An arginine stands on a strand in the middle of this binding site, with glutamates close by and leucines just along the chain. It belongs to the target, a ribosomal subunit interface protein from an unclassified member of the Parcubacteria group, and the binder is a nanobody. All structures and binding outcomes here come from computation, and none has been measured.

The target, possibly one domain of the full protein: MVIKLKGTQLELTPAIEQYVRQKLDSVRRLIVRIDASNVAEADVEIERTTRHHRRGLVYRAEINLALPKELLRAEALSEDIRLAVNEATEELRRQIKKYKAKLETQFRQARKINT

The starting nanobody: QVQLVESGGGLVQPGGSLRLSCAASGSIFSRSDKGWYRQAPGKQRELVAHIKRGGNTYYADSVKGRFTISRDNAKNTVYLQMNSLKPEDTAVYYCNEVDPSIRSYSVRDPDVYSSWGQGTQVTVSS

Here is the predicted structure of the unmutated complex.
């Protein structure tokens, strides 16, 4: 899995970059069987929003996971960069589990037709 | 209220090129994700290309390397450059805009888009 990381209206420190890569390792492990060719790409954007009047939810994390047959988006806002990344990652994992369940259903239907 | 108007469709021979345009009005264009879907007769709408408000682009496998999506925020316009066209690219092409209230979704789910254009016909035939 390739990870591309972008900061918008903020500086990404090496510590933040390492945190993002560590959190997305759980995503990599979850998709290993559906990305057998290892071509998946995770595009991560971390933004300090223009809503500076609201001190609580000033950070946005957006993850777009491109899989061989799917493109999933997850977004979270938080008062803290790492919390935003963690919440977006957990939402992405939920979307991956939903997608894997859809694939299992399609596989069962294809086998039934061939029976 | 957002209005999306596609143009640039037509009849072309296999191997040819077309450039589709989608003019947007009534929205904050730079703040929304946009895409192109297509629908062939008797088939469901399918994703062709998608562009994030931050500029990142994504493509269906069937068009990757042949099609390029781009946006011009100054002109409120999204483009689809289609090269090396094949008969299977024949369809009505629709541009769309993601519902900004939806934060987590599959880009391939057509129900997440709040606005669609009227469509432009692309026909690839010898």
């Amino acid at each position: 899995m390739v990870i591309k990381l972008k900061g918008t209206q903020l500086e990404l420190t090496p510590a933040i970059e390492q945190y993002v890569r560590q959190k997305l390792d759980s995503v990599r492990r979850l998709i290993v069987r559906i990305d057998a060719s290892n071509v998946a790409e995770a595009d991560v954007e971390i933004e300090r929003t223009t809503r500076h009047h609201r001190r609580g939810l000033v950070y946005r994390a957006e993850i777009n996971l491109a899989l061989p047959k799917e493109l999933l988006r997850a977004e979270a806002l938080s008062e803290d960069i790492r919390l935003a990344v963690n919440e977006a990652t957990e939402e992405l994992r939920r979307q991956i589990k939903k997608y894997k369940a859809k694939l299992e259903t399609q596989f069962r239907q294809a086998r039934k037709i061939n029976t | 209220q957002v209005q999306l108007v596609e143009s640039g469709g037509g009849l072309v021979q296999p191997g040819g090129s077309l450039r589709l345009s989608c003019a947007a009005s009534g929205s904050i264009f730079s703040r929304s994700d946009k895409g192109w879907y297509r629908q062939a007769p008797g088939k469901q709408r399918e994703l062709v290309a998608h562009i994030k408000r931050g500029g990142n682009t994504y493509y269906a496998d069937s068009v990757k390397g042949r099609f390029t999506i781009s946006r011009d925020n100054a002109k409120n316009t999204v483009y689809l450059q289609m090269n090396s066209l094949k008969p299977e690219d024949t369809a009505v092409y629709y541009c769309n805009e993601v519902d900004p209230s939806i934060r987590s979704y599959s880009v391939r789910d057509p129900d997440v888009y709040s606005s669609w254009g009227q469509g432009t016909q692309v026909t690839v035939s010898s």

Numbering runs sequentially along each chain, without an antibody scheme. The arginine is the target's Arg73, which forms a salt bridge with Asp33 in the nanobody's CDR1. CDR3 lies along the target from Glu70 to Leu77, while CDR2 faces Asp43, Arg60 and Asn64. Each candidate is built on the best design so far, the incumbent, and compared with it. Substituted residues are always the binder's, and the partners they touch are the target's.

The first candidate carries Arg108Asn in CDR3, where the arginine rests against Glu70. It is predicted to bind more tightly and becomes the incumbent. Asn108 keeps that contact and adds a hydrogen bond to the backbone of Leu71. A short amide is probably better placed to reach the main chain here than a long, mobile arginine.

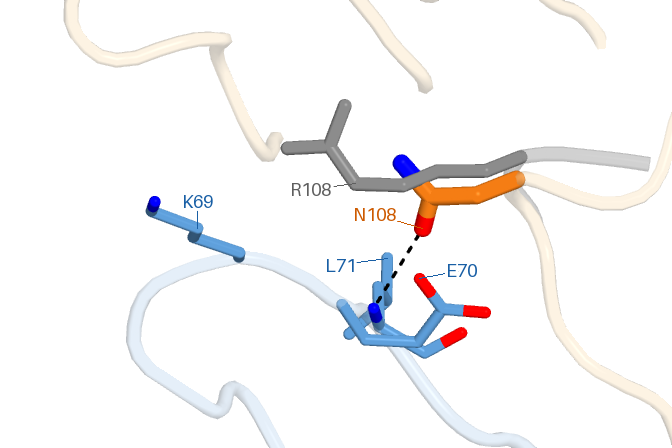
Arg108Asn beside target Lys69, Glu70 and Leu71, with the old side chain gray, the new one orange and target residues blue. Here and below, any dashes link polar atoms that lie close in one sampled model; a bond that most other predictions lack is treated as absent in the text.

Tyr58Met replaces a CDR2 tyrosine that hydrogen-bonds to Asp43 and lies against Asn64, Ala66 and Leu71. Predicted binding is sharply reduced. Methionine still reaches Asn64 and Leu71 but loses Asp43 and Ala66, suggesting that a flexible chain is a poor stand-in for the broad, rigid ring.

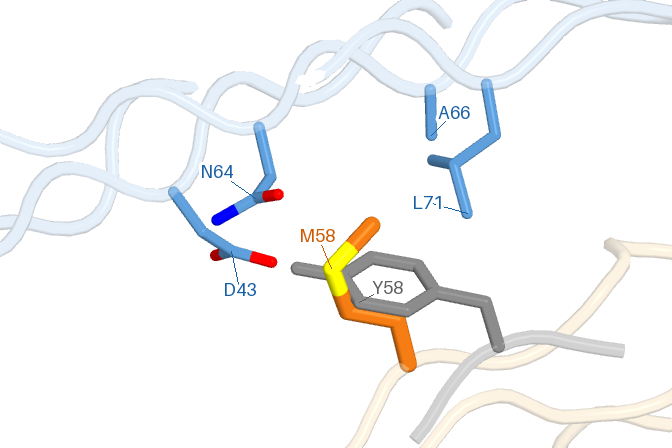
Tyr58Met with target Asp43, Asn64, Ala66 and Leu71.

Next, Tyr58Met is paired with Lys52Val, also in CDR2. The lysine leans on Asn64, hydrogen-bonds to it, and sits near the like charge of Arg73. This candidate is a poorer predicted binder than the incumbent. Val52 touches Arg73, and Met58 again holds only Asn64 and Leu71. The loss is smaller than with methionine alone, so valine may compensate somewhat by removing a repulsion.

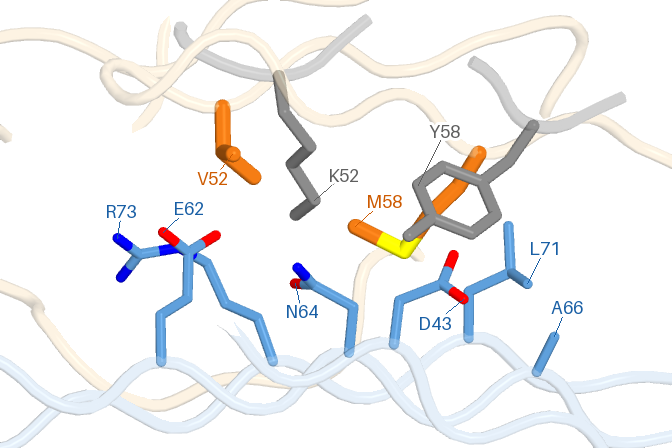
Lys52Val and Tyr58Met with target Asp43, Glu62, Asn64, Leu71 and Arg73.

Another pairing joins Tyr58Met to Asn56Ile, at a CDR2 asparagine that only grazes Asp43. By the model, it is less likely to bind. Ile56 settles against Asp43, while Met58 retains only Leu71. Isoleucine may soften the cost of methionine, but it does not make up for the missing tyrosine.

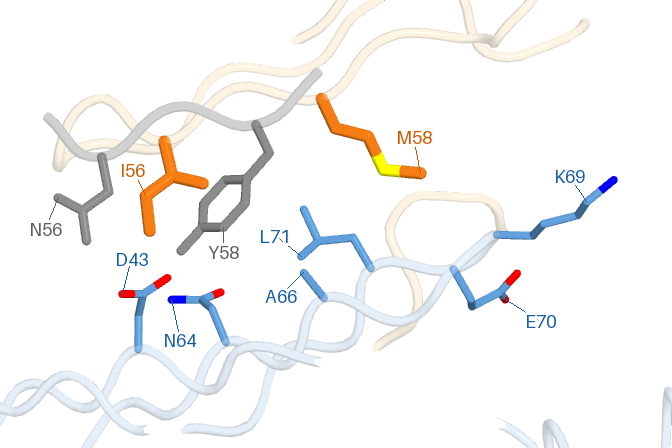
Asn56Ile and Tyr58Met with target Asp43, Asn64, Ala66 and Leu71.

Lys52Asp reverses the charge beside Asn64 and Arg73, and with it Asn108Met replaces the amide that touches Glu70 and bonds to the Leu71 backbone. The candidate is predicted to bind far more weakly. Asp52 loses Asn64 and sits near the negative Glu62, while Met108 keeps Glu70 but loses the hydrogen bond. Either change could be responsible.

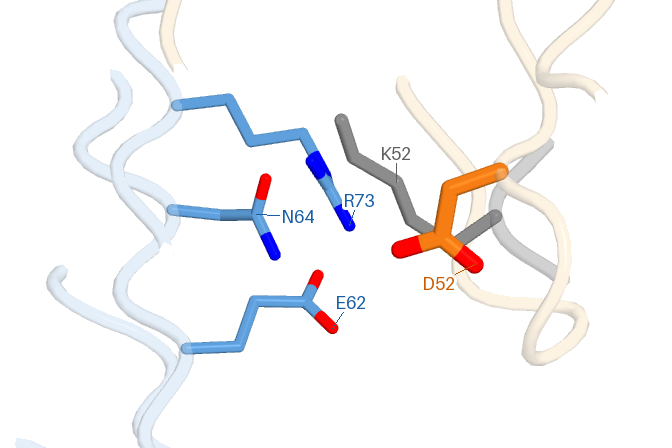
Lys52Asp with target Glu62, Asn64 and Arg73.

Arg53Ser removes a CDR2 charge near the target's Arg60, while Tyr58Phe removes the hydroxyl that bonds to Asp43. Predicted binding is essentially unchanged, and the incumbent stays. Ser53 makes no lasting contact, and Phe58 lies against Glu70 and Leu71. The ring may matter more than its hydroxyl, although relief of repulsion at position 53 could be masking a loss.

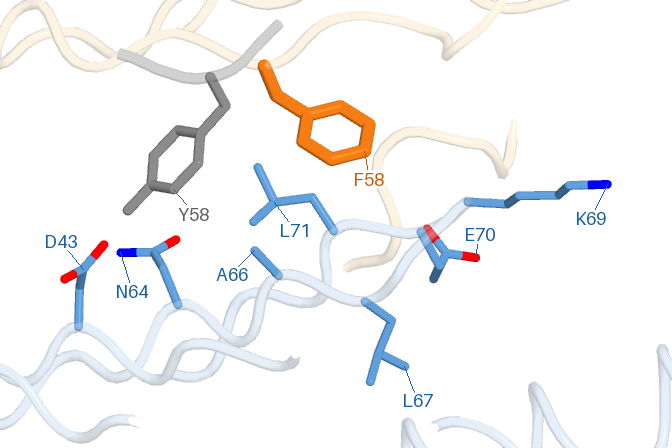
Tyr58Phe with target Asp43, Asn64, Glu70 and Leu71.

Lys52Val returns at the position beside Asn64 and Arg73, now with Ser104Gly in CDR3, where serine touches Ala74 and bonds to the Glu75 backbone. Predicted binding is improved, and both substitutions join Asn108 in the new incumbent. Val52 rests on Asn64, the backbone of Gly104 bonds to Gln95 in a target helix, and the binder's Asp33 now presses against Arg73. The binder's Arg103 gives up its contacts with the Arg73 backbone bond and Leu77. Removing the lysine's charge and letting the loop resettle around glycine are both plausible gains, and this comparison cannot separate them.

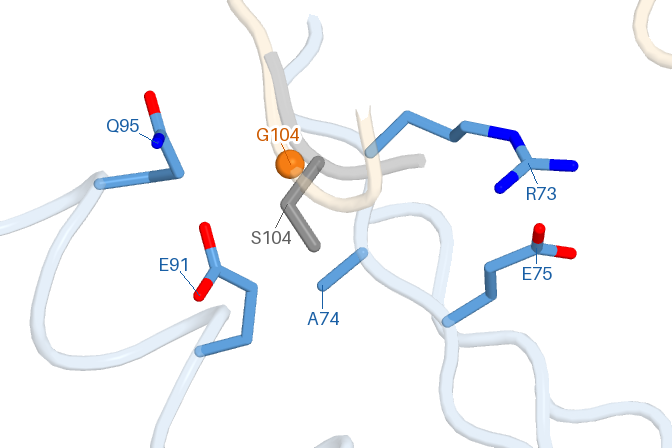
Ser104Gly with target Arg73, Ala74, Glu75, Glu91 and Gln95.

Val52Glu and Asn56Ser follow. In the new incumbent, valine touches Asn64, and asparagine both contacts and hydrogen-bonds to Asp43. The pair is inferior by the score. Glu52 gains a salt bridge to Arg73 and a bond to Asn64, but lies near the like-charged Glu62, and Ser56 lets go of Asp43. The binder's Asp33 also stops pressing on Arg73. A new salt bridge can apparently be outweighed by what is lost around it.

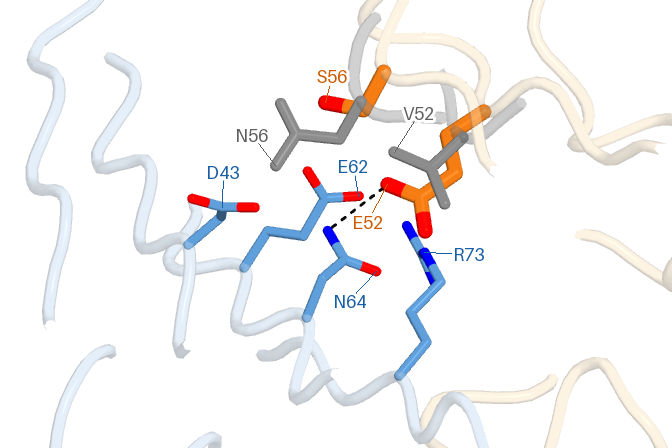
Val52Glu and Asn56Ser with target Asp43, Glu62, Asn64 and Arg73.

Tyr58Met is now tested alone on this incumbent, whose tyrosine lies against Glu70 and Leu71 and bonds to the Glu70 backbone. The candidate is predicted to bind more weakly. Methionine touches both residues but loses the hydrogen bond. Given the earlier phenylalanine result, the ring's shape may count for as much as that bond.

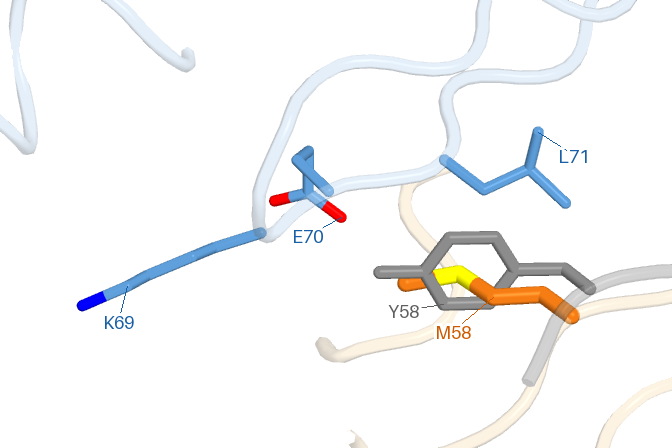
Tyr58Met with target Lys69, Glu70 and Leu71.

Arg53His changes the residue lying against Arg60, and Ser106Asn enlarges a CDR3 serine that hydrogen-bonds to Glu70. Together they make a poorer predicted binder. His53 only brushes Arg60 and Arg73, while Asn106 keeps the bond and adds contact with Glu70 and Leu72. However, the binder's Tyr58 shifts from Glu70 to Asn64, and its Asn108 loses a bond to the Lys69 backbone. These rearrangements may cancel the local gain.

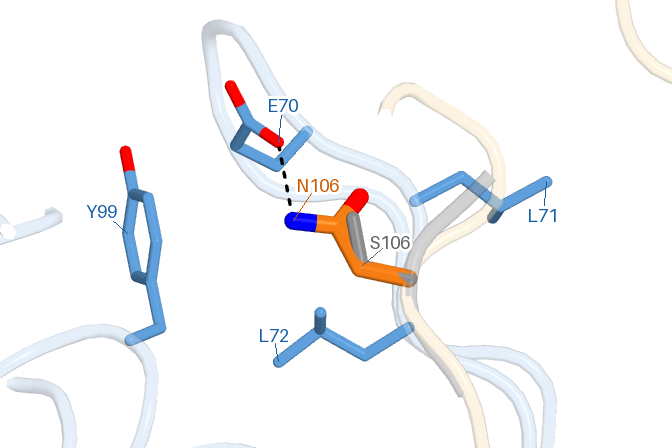
Ser106Asn with target Glu70, Leu71, Leu72 and Tyr99.

Tyr105Asp alters a CDR3 residue whose side chain lies against Arg73 and whose backbone pairs with that arginine's backbone. Predicted binding is greatly reduced. The main-chain bond survives, but the side-chain contact goes and no salt bridge replaces it. The binder's Asp33 also stops pressing on Arg73, and its Tyr58 leaves Glu70. An aromatic face probably gives the long arginine support that a small carboxylate cannot.

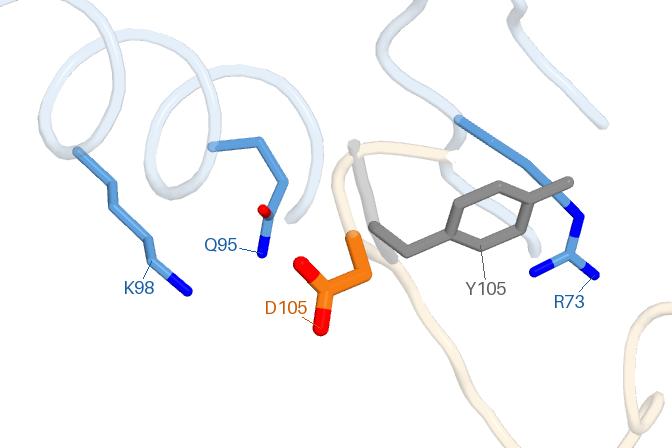
Tyr105Asp with target Arg73, Gln95 and Lys98.

Arg103Tyr replaces a CDR3 arginine that meets Glu75 through a backbone bond, side-chain contact and a salt bridge. The model rates this candidate less likely to bind. Only the backbone bond remains. A rigid, neutral ring seems ill suited to this acidic part of the surface.

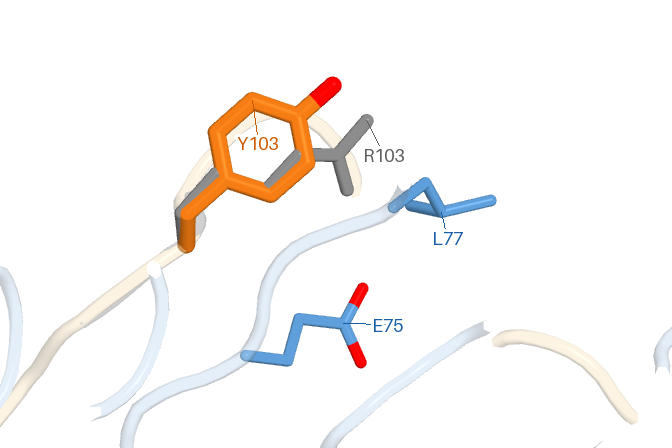
Arg103Tyr with target Glu75 and Leu77.

Arg103Lys changes the same partner of Glu75, together with Val107Leu, at a CDR3 valine that rests on Leu71 and pairs with its backbone. This combination is predicted to bind more weakly. Lys103 keeps the backbone bond and touches Glu91 but has no salt bridge to Glu75. Leu107 preserves both of valine's contacts, yet the binder's Tyr58 leaves Glu70 and its Asn108 loses Lys69. The larger leucine may be nudging these residues aside, though both substitutions are suspects so far.

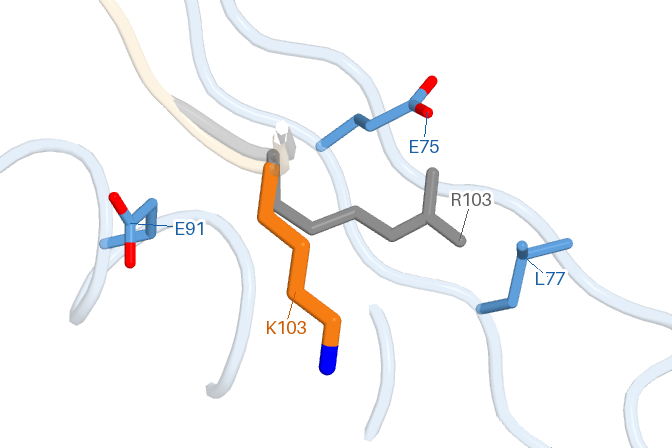
Arg103Lys with target Glu75, Leu77 and Glu91.

Val107Leu is next combined with Arg103Ser, again changing the residues that hold Leu71 and Glu75. The result is far inferior by the score. Ser103 merely skims Arg73, Leu107 has no stable contact, and the binder's Gly104 loses Gln95. Since the lysine version fares less badly, cutting away the long, positive side chain probably helps to unseat the loop.

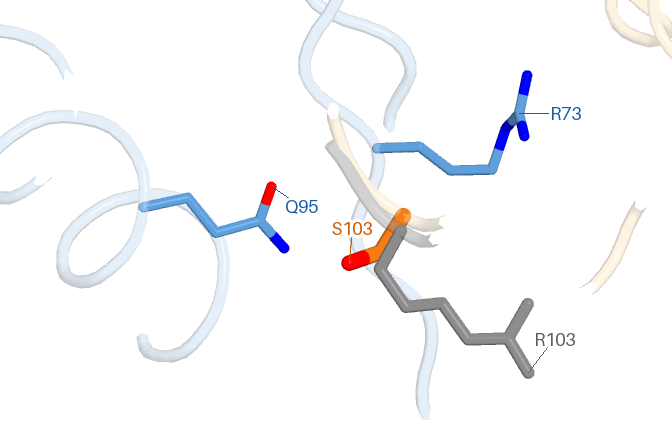
Arg103Ser with target Arg73 and Gln95, the old binder laid onto the new pose.

Val107Ser puts a small polar residue in place of the valine on Leu71. Predicted binding is reduced. Serine keeps the contact and the backbone pairing, and even adds a hydrogen bond to the Leu71 backbone, so the contacts alone do not explain the loss. Valine's greasy surface and preference for an extended backbone may be what is missed.

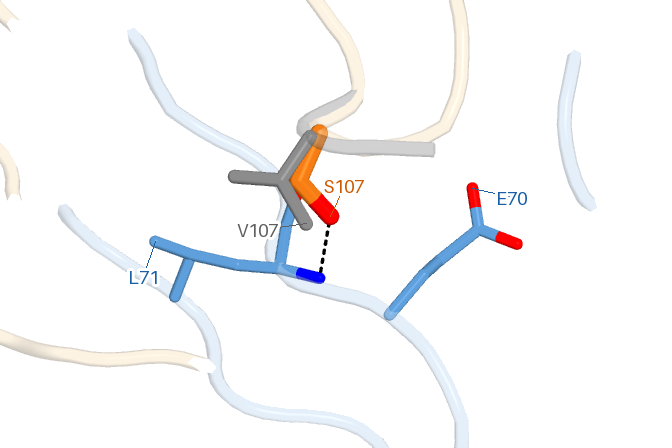
Val107Ser with target Glu70 and Leu71.

Tyr58Trp and Tyr105Ser change both the ring on Glu70 and Leu71 and the ring on Arg73. This is a much poorer predicted binder. Trp58 keeps only Leu71, and Ser105 keeps only its backbone bond to Arg73. The loss of the ring at 105 echoes the aspartate result, but tryptophan's share of the cost is unknown.

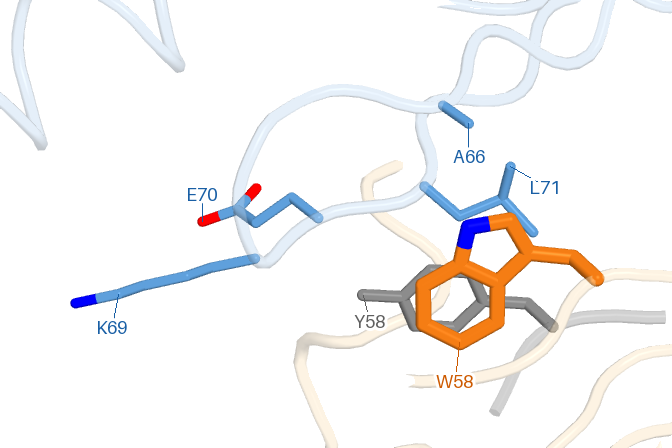
Tyr58Trp with target Ala66, Lys69, Glu70 and Leu71.

Arg103Lys is then made alone, at the arginine bridging to Glu75. Predicted binding stays about the same, and the incumbent is retained. Lysine again keeps the backbone bond and touches Glu91, so the salt bridge itself appears dispensable when a long, positive side chain remains. This also points to Val107Leu as the likely cost in their earlier pairing.

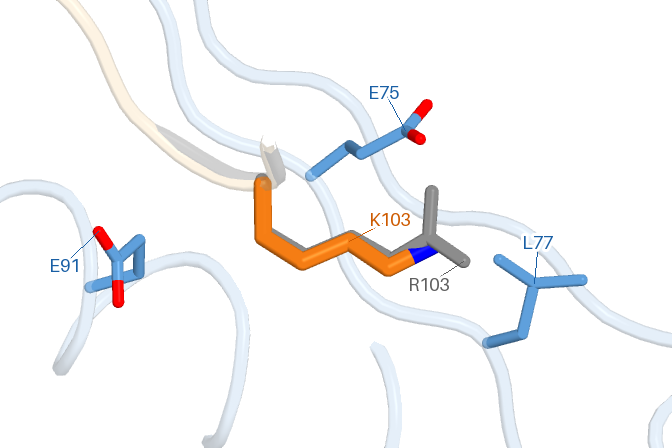
Arg103Lys with target Glu75, Leu77 and Glu91.

The best design overall carries Lys52Val, Ser104Gly and Arg108Asn. It is predicted to bind much more tightly than the starting nanobody, and its interface is modelled with confidence.

Its sequence: QVQLVESGGGLVQPGGSLRLSCAASGSIFSRSDKGWYRQAPGKQRELVAHIVRGGNTYYADSVKGRFTISRDNAKNTVYLQMNSLKPEDTAVYYCNEVDPSIRGYSVNDPDVYSSWGQGTQVTVSS

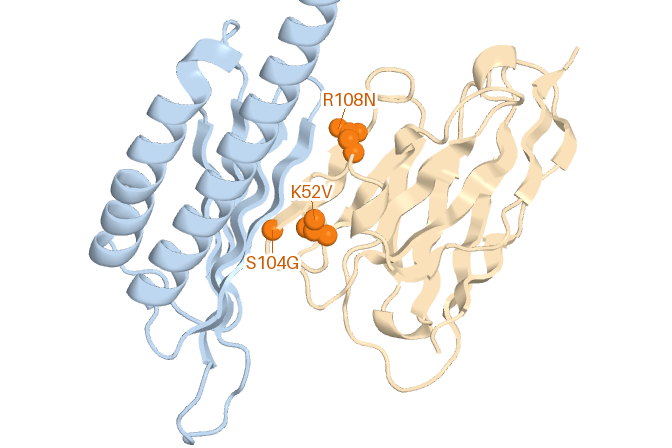
The final complex, with the target pale blue, the binder pale orange and the side chains that differ from the start as orange spheres.

The predictions favor a CDR3 that runs alongside the target's strand, with binder positions 103, 105 and 107 pairing their backbones with Glu75, Arg73 and Leu71. Those bonds need suitable side chains above them: arginine or lysine at 103, a tyrosine ring at 105, and valine at 107 in preference to serine or leucine. At the loop's end, the binder's Ser106 and Asn108 supply short polar groups for Glu70 and the nearby backbone.

In the other loops, the model favors a ring at binder position 58 against Leu71, with tyrosine the best supported, and the best design retains Asp33 on Arg73 and Asn56 on Asp43. Neutral Val52 is favored together with Gly104, though their separate contributions remain uncertain. The predictions argue against methionine at 58, small polar residues at 105, and neutral replacements at 103. Acids at 52, near the target's Glu62, also look unpromising, although they were only tried alongside other changes.